The target is a DUF5678 domain-containing protein from Streptosporangiales, and the sequence used may cover only one domain. The site is a set of strands and their connecting loops, beside a helix.

Target sequence: MTSELAERKRALELLRTAFPDYRIVFSKGRWVAVSAGSPPEVFFAESPSRLCGQLFQAQLRAGGTVVPFRRAVPPRDGTAEAAP

Starting antibody Fv: VH: EVQLVESGAEVKKPGASVKVSCKASGYDFDGYSIHWVRQAPGQRLEWMGWIIPVVDGTKYSQKFQDRVTITRDTSASTAYMELSSLRSEDTAIYYCARMELPVPGGPDGGLPYALDYWGQGTLVTVSS VL: QSALTQPASVSGSPGQSITISCTGTSSDGERYGDISWFQQHPGKAPKLMLYDDSKRPSGVSSRFSGSKSGNTASLTISGLQAEDEADYYCSSLTSSNKWVFGGGTKLTVL

Folding the sequences together gives this model.
């Protein structure tokens, strides 16, 4: 196993442990996470640290109260995210 | 050009299995789910399940969950639907269709939660 | 599975406008997301005409429009043409991440 493959495997294990509500893979040179929620969302990043930042921010938005099982809300005319 | 090309028509006997392929091209396969929808002669469209190929995540209709398996080969940009224990009422056209997964903070011009491209359909006939 | 109810058939003359309704029930505990509309000619795969209740994909005529009020979505086709004769299906992705299709509406152009 090359050093880069070993580092990738360790990063995947750390990310999966930190974000158990996501399925996380490395695919075609990209770090990818898919939410387990409803509806599912996809995150792409060039590095594990960037992916970690994206997922942490996503948890902060969800942690603002109960997020309903509905489609992701498209951006609206300068309005904030919809909340239940 | 976005295309979903399905495998050819199949004739099966009751009790057999069928595996239909759906080869995708012209887009980033990792950003989409693939959905399987069937249509019996003269009947409505019926959703069977979906796969998110990049993470091998699946969800099945309760009606089919005991008989359907959806898989993929990401390197071939191909999804598969296998239906087992075939019955005469499984005679139908089987479609694959793609759906864009939303990217939070991504461009607003996408088609989230839209089955925007469909395969040509695969006729599966189940007869004794 | 959740039901989306459509009329079995509608008809109109060339140049007229017609509207096809799609009504969801809430009795099953499911919530319906945005409505999509599909056109299906005989022997062909469905074609997406509208998504997100009212948005048109590139290449779909502005004669096709959509709206939603309460549990009822509507597809309106203006300036009816012979080529519009087809089956039309509404659909929604439910709160449990399952697709539901309406029973379909056969549009006849007289």
């Amino acid at each position: 196993m090359t050093s880069e493959l070993a580092e990738r495997k360790r990063a995947l294990e750390l990310l999966r442990t930190a974000f158990p509500d996501y399925r996380i893979v490395f695919s075609k040179g990209r770090w990818v996470a898919v939410s387990a929620g409803s509806p599912p969302e996809v995150f792409f990043a060039e590095s594990p640290s960037r992916l970690c930042g994206q997922l942490f921010q996503a948890q902060l938005r969800a942690g603002g109260t109960v997020v309903p099982f509905r489609r992701a809300v498209p951006p609206r005319d300068g309005t904030a995210e919809a909340a239940p | 050009e976005v295309q979903l090309v399905e495998s050819g028509a199949e004739v099966k006997k009751p009790g057999a299995s069928v595996k239909v392929s759906c080869k995708a091209s012209g887009y980033d396969f990792d950003g989409y789910s693939i959905h399987w929808v069937r249509q019996a002669p003269g009947q409505r469209l019926e959703w069977m399940g979906w796969i998110i190929p990049v993470v091998d995540g699946t969800k099945y209709s309760q009606k089919f969950q005991d008989r359907v398996t959806i898989t993929r080969d990401t390197s071939a940009s191909t999804a598969y639907m296998e239906l087992s224990s075939l019955r005469s009422e499984d005679t139908a056209i089987y479609y694959c269709a793609r759906m864009e997964l939303p990217v939070p903070g991504g461009p607003d011009g996408g088609l989230p939660y839209a089955l925007d491209y469909w395969g040509q359909g695969t006729l599966v006939t189940v007869s004794s | 599975q959740s039901a989306l109810t459509q009329p079995a058939s509608v008809s109109g003359s060339p140049g007229q406008s017609i509207t096809i309704s799609c009504t969801g029930t809430s009795s099953d505990g499911e919530r319906y997301g945005d409505i999509s509309w599909f056109q299906q000619h005989p022997g062909k795969a469905p074609k997406l005409m509208l998504y997100d209740d009212s948005k048109r994909p590139s290449g779909v005529s502005s004669r096709f429009s959509g709206s939603k009020s309460g549990n009822t979505a509507s597809l309106t086709i203006s300036g009816l043409q012979a080529e519009d004769e087809a089956d039309y299906y509404c659909s929604s992705l439910t709160s449990s991440n399952k697709w539901v299709f309406g029973g379909g509406t056969k549009l006849t152009v007289l």

Binder residues are marked HC (heavy chain) or LC (light chain), unmarked residues are the target's, and numbering is sequential along each chain. All structures and binding effects described here are computed, not measured.

In the starting design, CDR-H1 meets the basic K28 and R30, CDR-H2 covers V25, V32 and V34 beside R23, and CDR-H3 runs along E41 to F44. CDR-L3 reaches the loop at G37 and S38.

## Mutant 1: HC D28→W

Computed against the starting design, HC D28→W is negative for binding. The aspartate in CDR-H1 forms a salt bridge with R30, which tryptophan cannot supply. The mutant has no reliable pose, so the lost charge is only a likely cause.

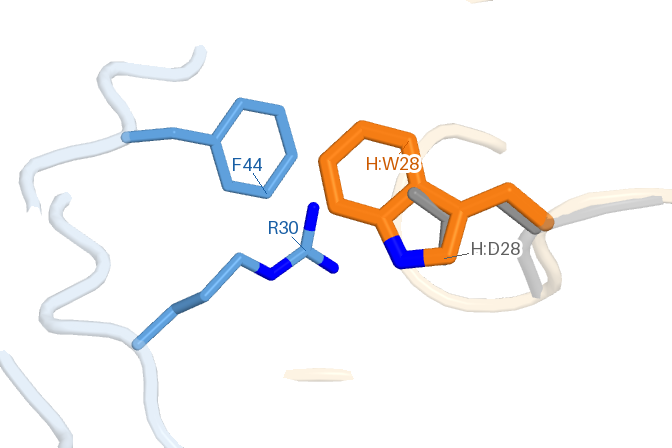
HC D28→W near R30 and F44, with the old side chain gray, the new one orange and target residues blue. Only one of the repeated predictions is pictured each time, with dashes for its possible hydrogen bonds; only those that persist from model to model count as bonds in the text.

## Mutant 2: HC G31→P + HC L101→T

The predicted outcome of HC G31→P + HC L101→T for engagement of the target is a loss. HC G31 in CDR-H1 grazes F44, and HC L101 in CDR-H3 rests against V42. The mutant cannot be placed with confidence. Proline may strain its loop and threonine may cover the valine less well, but their effects are not separable.

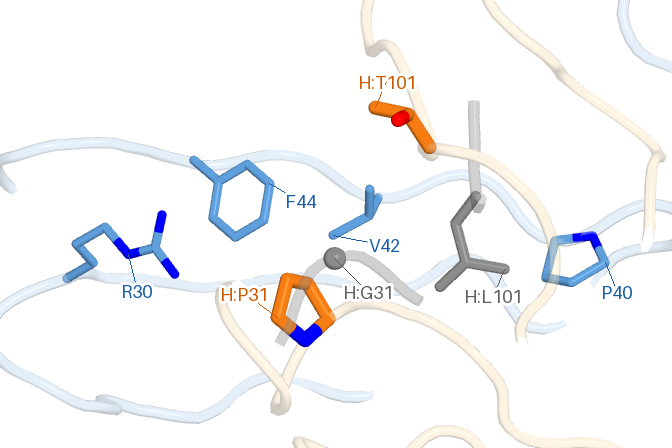
HC G31→P + HC L101→T with R30, P40, V42 and F44.

## Mutant 3: HC V54→F

With HC V54→F in place, modelled binding is far weaker than for the starting design. The CDR-H2 valine sits against V32, whereas the mutant's placement is uncertain. Both side chains are hydrophobic, which suggests that the ring is too bulky here.

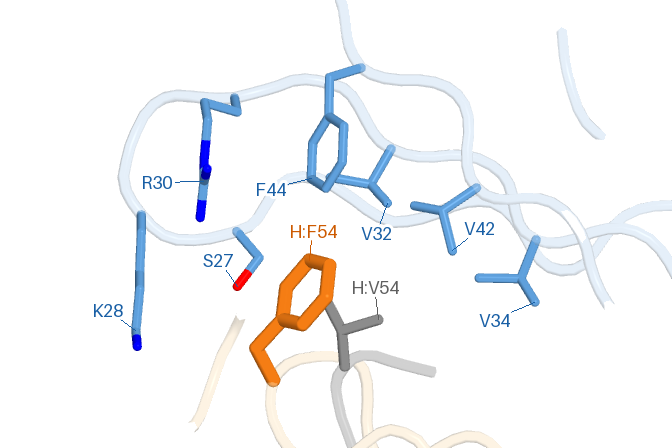
HC V54→F with V32, V34, V42 and F44.

## Mutant 4: HC G57→P

The model suggests that HC G57→P leaves affinity lower than before. This CDR-H2 glycine only brushes R23, and no dependable pose emerges with proline. There is little contact to lose, so restriction of the backbone is a plausible cause.

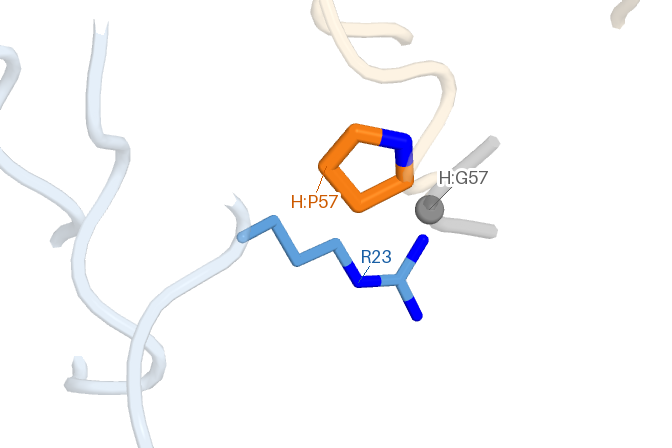
HC G57→P beside R23.

## Mutant 5: HC G57→E

Against the starting design, HC G57→E is computed to be positive for binding. Glutamate turns the marginal contact with R23 into a salt bridge. The pose shifts and HC D56 loses its backbone hydrogen bond to that arginine, but the charge pair appears to outweigh this. The change is carried forward.

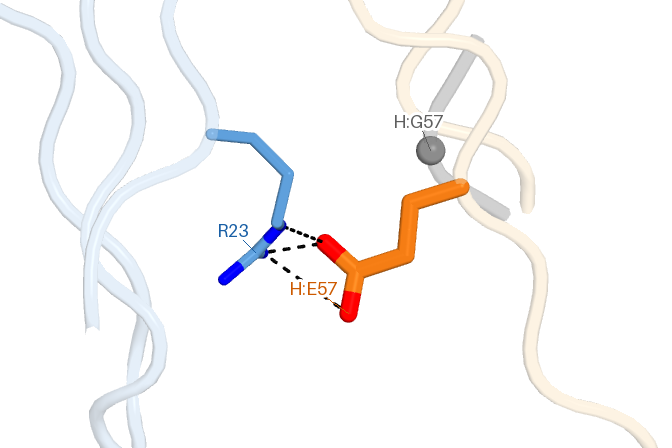
HC G57→E beside R23.

## Mutant 6: HC P102→R

The expected outcome of HC P102→R is improved engagement over the best design so far. In CDR-H3, both proline and arginine lie against E41 and share a backbone hydrogen bond with V42. The pose shifts, but these unchanged contacts do not explain the gain. The arginine is kept.

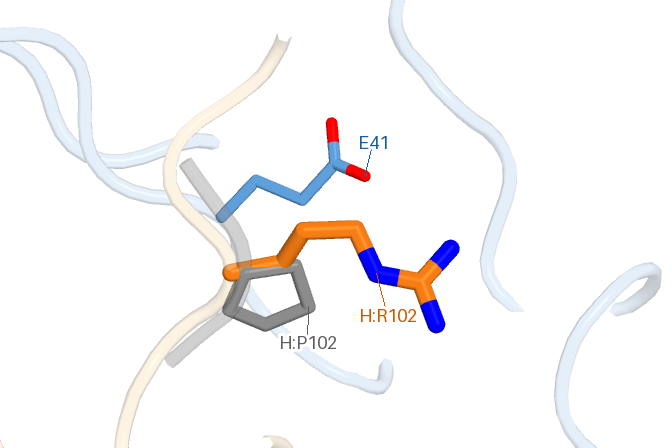
HC P102→R beside E41.

## Mutant 7: HC G31→N + HC L101→Y

With HC G31→N + HC L101→Y in place, predicted binding is far weaker than for the best design so far. Asparagine hydrogen-bonds to R30 where glycine skimmed V42 and F44, and tyrosine keeps the leucine's contact with V42.

The pose moves, however. New packing appears around P39, P40 and V42, while HC I52 leaves P40 and hydrogen bonds are lost from HC Y113 to the P40 backbone and from LC N97 to S38. The added bulk may displace these neighbours, although neither change can be blamed alone.

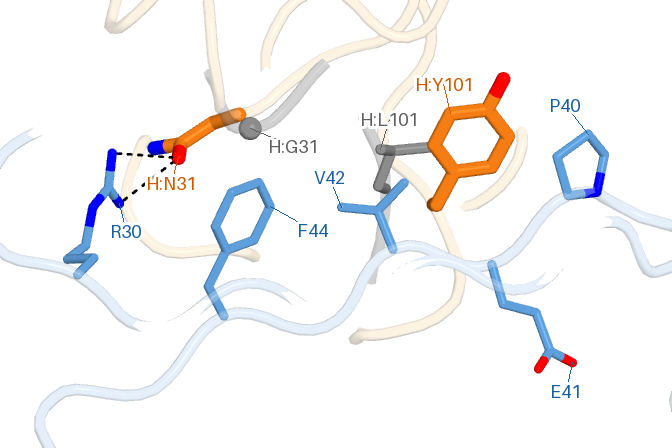
HC G31→N + HC L101→Y with R30, P40, E41, V42 and F44.

## Mutant 8: HC P104→Y + LC S95→K

The model suggests that HC P104→Y + LC S95→K leaves affinity higher than before. The CDR-H3 tyrosine retains the proline's contacts with E41 and F43 and reaches Q54 and A58 on the helix. It also makes a backbone hydrogen bond with V42, possibly because it has the amide hydrogen that proline lacks. The pose shifts, and HC Y113 settles against P40.

In CDR-L3, lysine keeps the serine's backbone hydrogen bond to S38. The new contacts centre on the tyrosine, but neither change is tested alone. Both are carried forward.

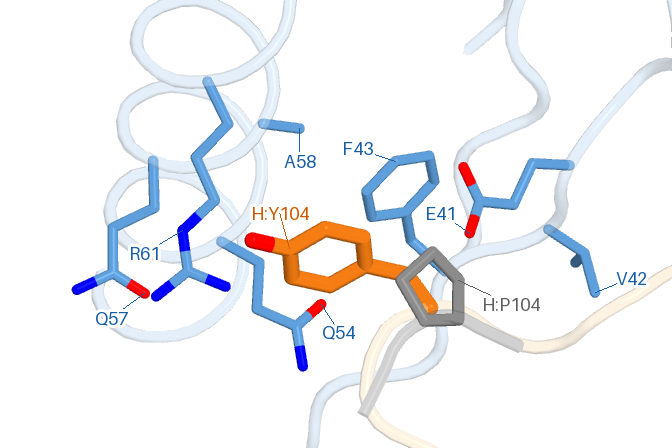
HC P104→Y with E41, V42, F43, Q54 and A58.

## Mutant 9: HC L101→D

Computed against the best design so far, HC L101→D is strongly negative for binding. Aspartate still touches V42 and gains a backbone hydrogen bond with it, but HC R102 loses its own, and HC Y104 parts from E41 and Q54. Contacts gained at R23, P39 and P40 evidently do not compensate. Placing a charge against a hydrophobic valine is probably costly.

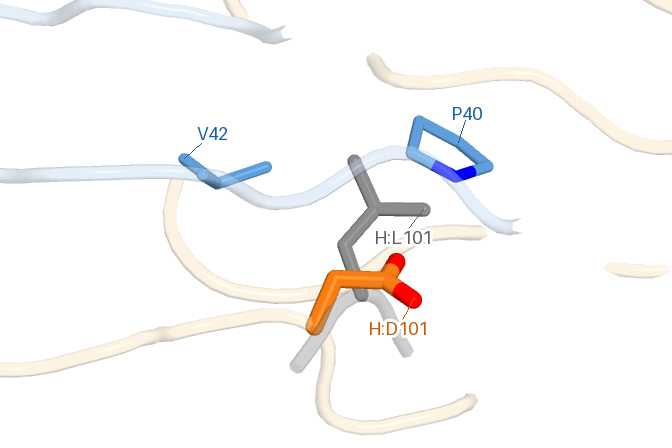
HC L101→D with P40 and V42.

## Mutant 10: HC Y104→P + LC N97→G

For engagement of the target, the modelled outcome of HC Y104→P + LC N97→G is a loss. The restored proline holds none of the tyrosine's strand or helix contacts, and HC V103 comes away from V42 and F44. In CDR-L3, asparagine hydrogen-bonds to S38 and the G37 backbone, whereas glycine merely grazes S38. LC L93 picks up P39, but both loops give up contacts, and either change could account for the result.

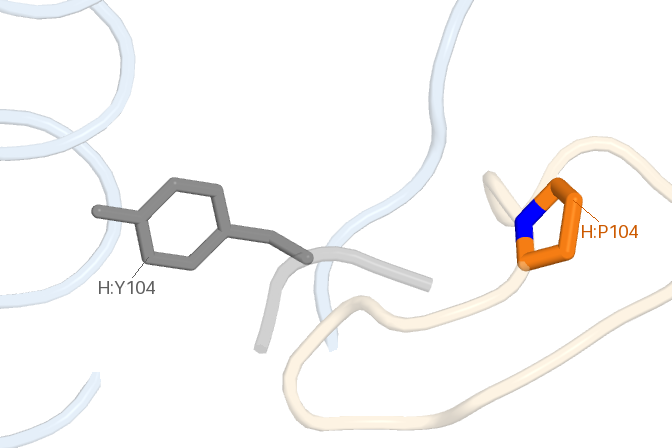
HC Y104→P, with no target residue close enough to be drawn.

## Mutant 11: HC D28→I

With HC D28→I in place, binding is predicted to be weaker than for the best design so far. The salt bridge with R30 disappears, and isoleucine finds no lasting contact. Together with the tryptophan mutant, this suggests that the position needs its charge more than hydrophobic surface.

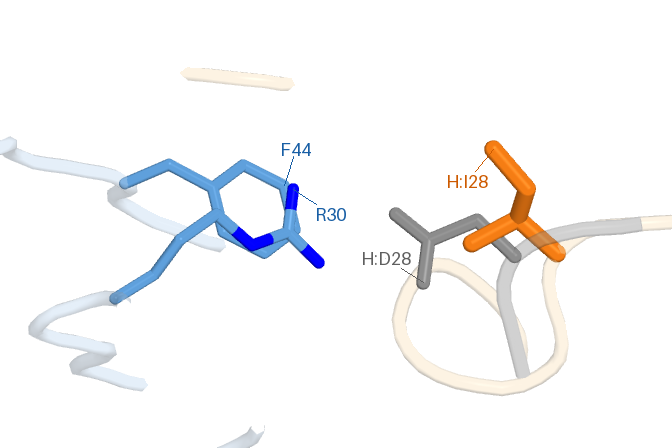
HC D28→I near R30 and F44.

## Mutant 12: LC S96→A

The model suggests that LC S96→A leaves affinity about where it was. Either residue makes only a glancing contact with S38, so this CDR-L3 hydroxyl seems dispensable. A salt bridge appears between HC R102 and E41 without a net benefit, and the change is not kept.

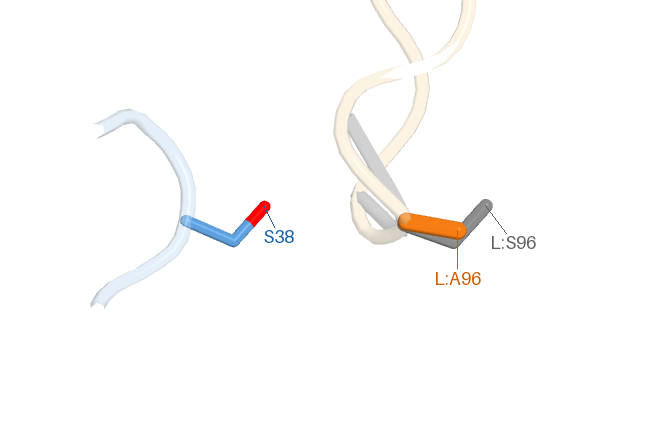
LC S96→A beside S38.

## Mutant 13: LC K95→N

Computed against the best design so far, LC K95→N is essentially flat for binding. The hydrogen bond to S38 persists, as it does with serine and lysine. Because it is a backbone bond, the side chain probably matters little. The lysine stays.

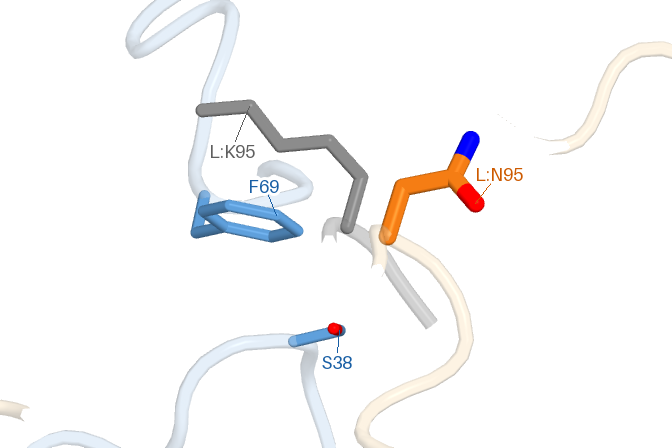
LC K95→N with S38 and F69.

## Mutant 14: HC D30→N + LC T94→G

The predicted outcome of HC D30→N + LC T94→G is a large loss of engagement. In CDR-H1, asparagine keeps the hydrogen bond to S27 but loses both the salt bridge and the packing with K28. LC position 94 scarcely meets S38 before or after. Elsewhere, HC Y113 no longer lies against P40, while HC R102 pairs with E41. The missing charge is a plausible cause, but glycine could also loosen CDR-L3, and the two are not separated.

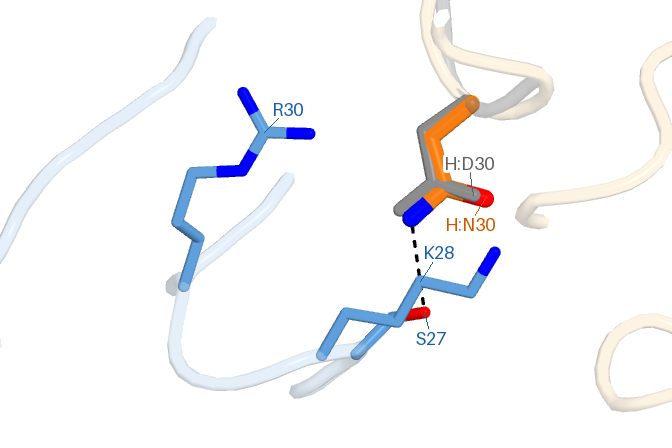
HC D30→N with S27, K28 and R30.

## Mutant 15: HC R102→T

With HC R102→T in place, modelled binding is weaker than for the best design so far. Threonine contacts F44, and in the shifted pose the backbone hydrogen bond with V42 passes from this position to HC L101. HC V103 loses V42 and F44, and HC Y104 loses E41. Although HC D30 gains F44 and HC T74 gains K28, CDR-H3 appears to sit less well along the strand.

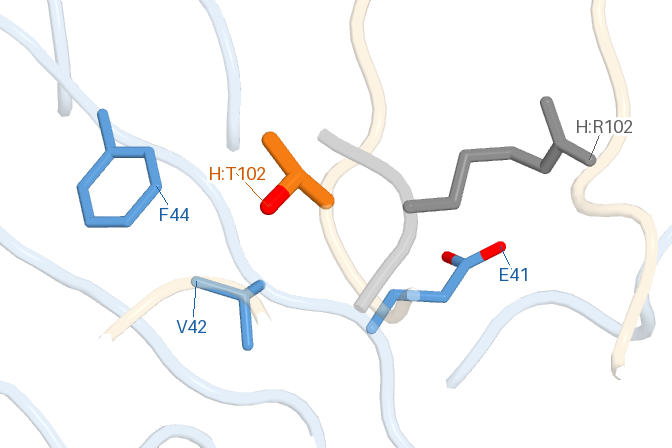
HC R102→T with E41, V42 and F44.

## Final design

The best design overall is mutant 8, which carries HC G57→E + HC P102→R + HC P104→Y + LC S95→K. It is predicted to bind far better than the starting design, and its interface is modelled with confidence.

Final sequence: VH: EVQLVESGAEVKKPGASVKVSCKASGYDFDGYSIHWVRQAPGQRLEWMGWIIPVVDETKYSQKFQDRVTITRDTSASTAYMELSSLRSEDTAIYYCARMELRVYGGPDGGLPYALDYWGQGTLVTVSS VL: QSALTQPASVSGSPGQSITISCTGTSSDGERYGDISWFQQHPGKAPKLMLYDDSKRPSGVSSRFSGSKSGNTASLTISGLQAEDEADYYCSSLTKSNKWVFGGGTKLTVL

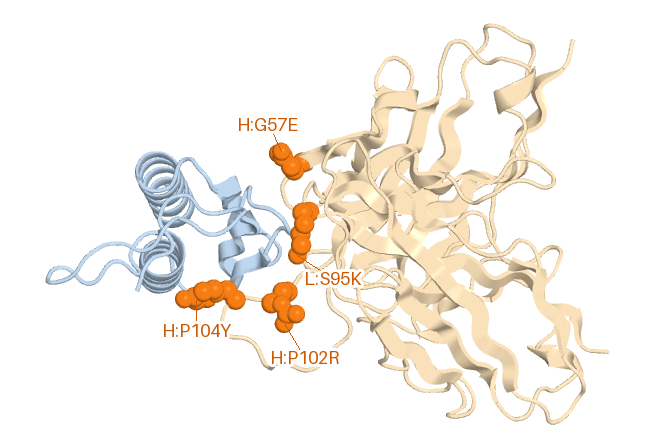
The whole final complex, with the target pale blue, the binder pale orange and side chains that differ from the start as orange spheres.

## What the predictions favor

The predictions favor acidic side chains opposite the target's basic residues: HC D28 for R30, HC D30 for K28 and HC E57 for R23. The valine-rich strand surface suits aliphatic residues, with HC I52, HC V54 and HC V55 over V25, V32 and V34, and HC L101 and HC V103 at V42 and F44.

CDR-H3 fares best with backbone hydrogen bonds to V42 from HC R102 and HC Y104, and with the tyrosine reaching the helix, although its contribution is never isolated. HC Y113 and LC N97 hold the loop from G37 to P40 through packing and hydrogen bonds, while LC positions 95 and 96 tolerate the substitutions tried.

The predictions disfavor hydrophobic residues at HC 28, a large ring at HC 54, proline at HC 57, aspartate at HC 101 and threonine at HC 102. Paired changes also argue, less directly, for leaving HC D30, HC G31, LC T94 and LC N97 as they are.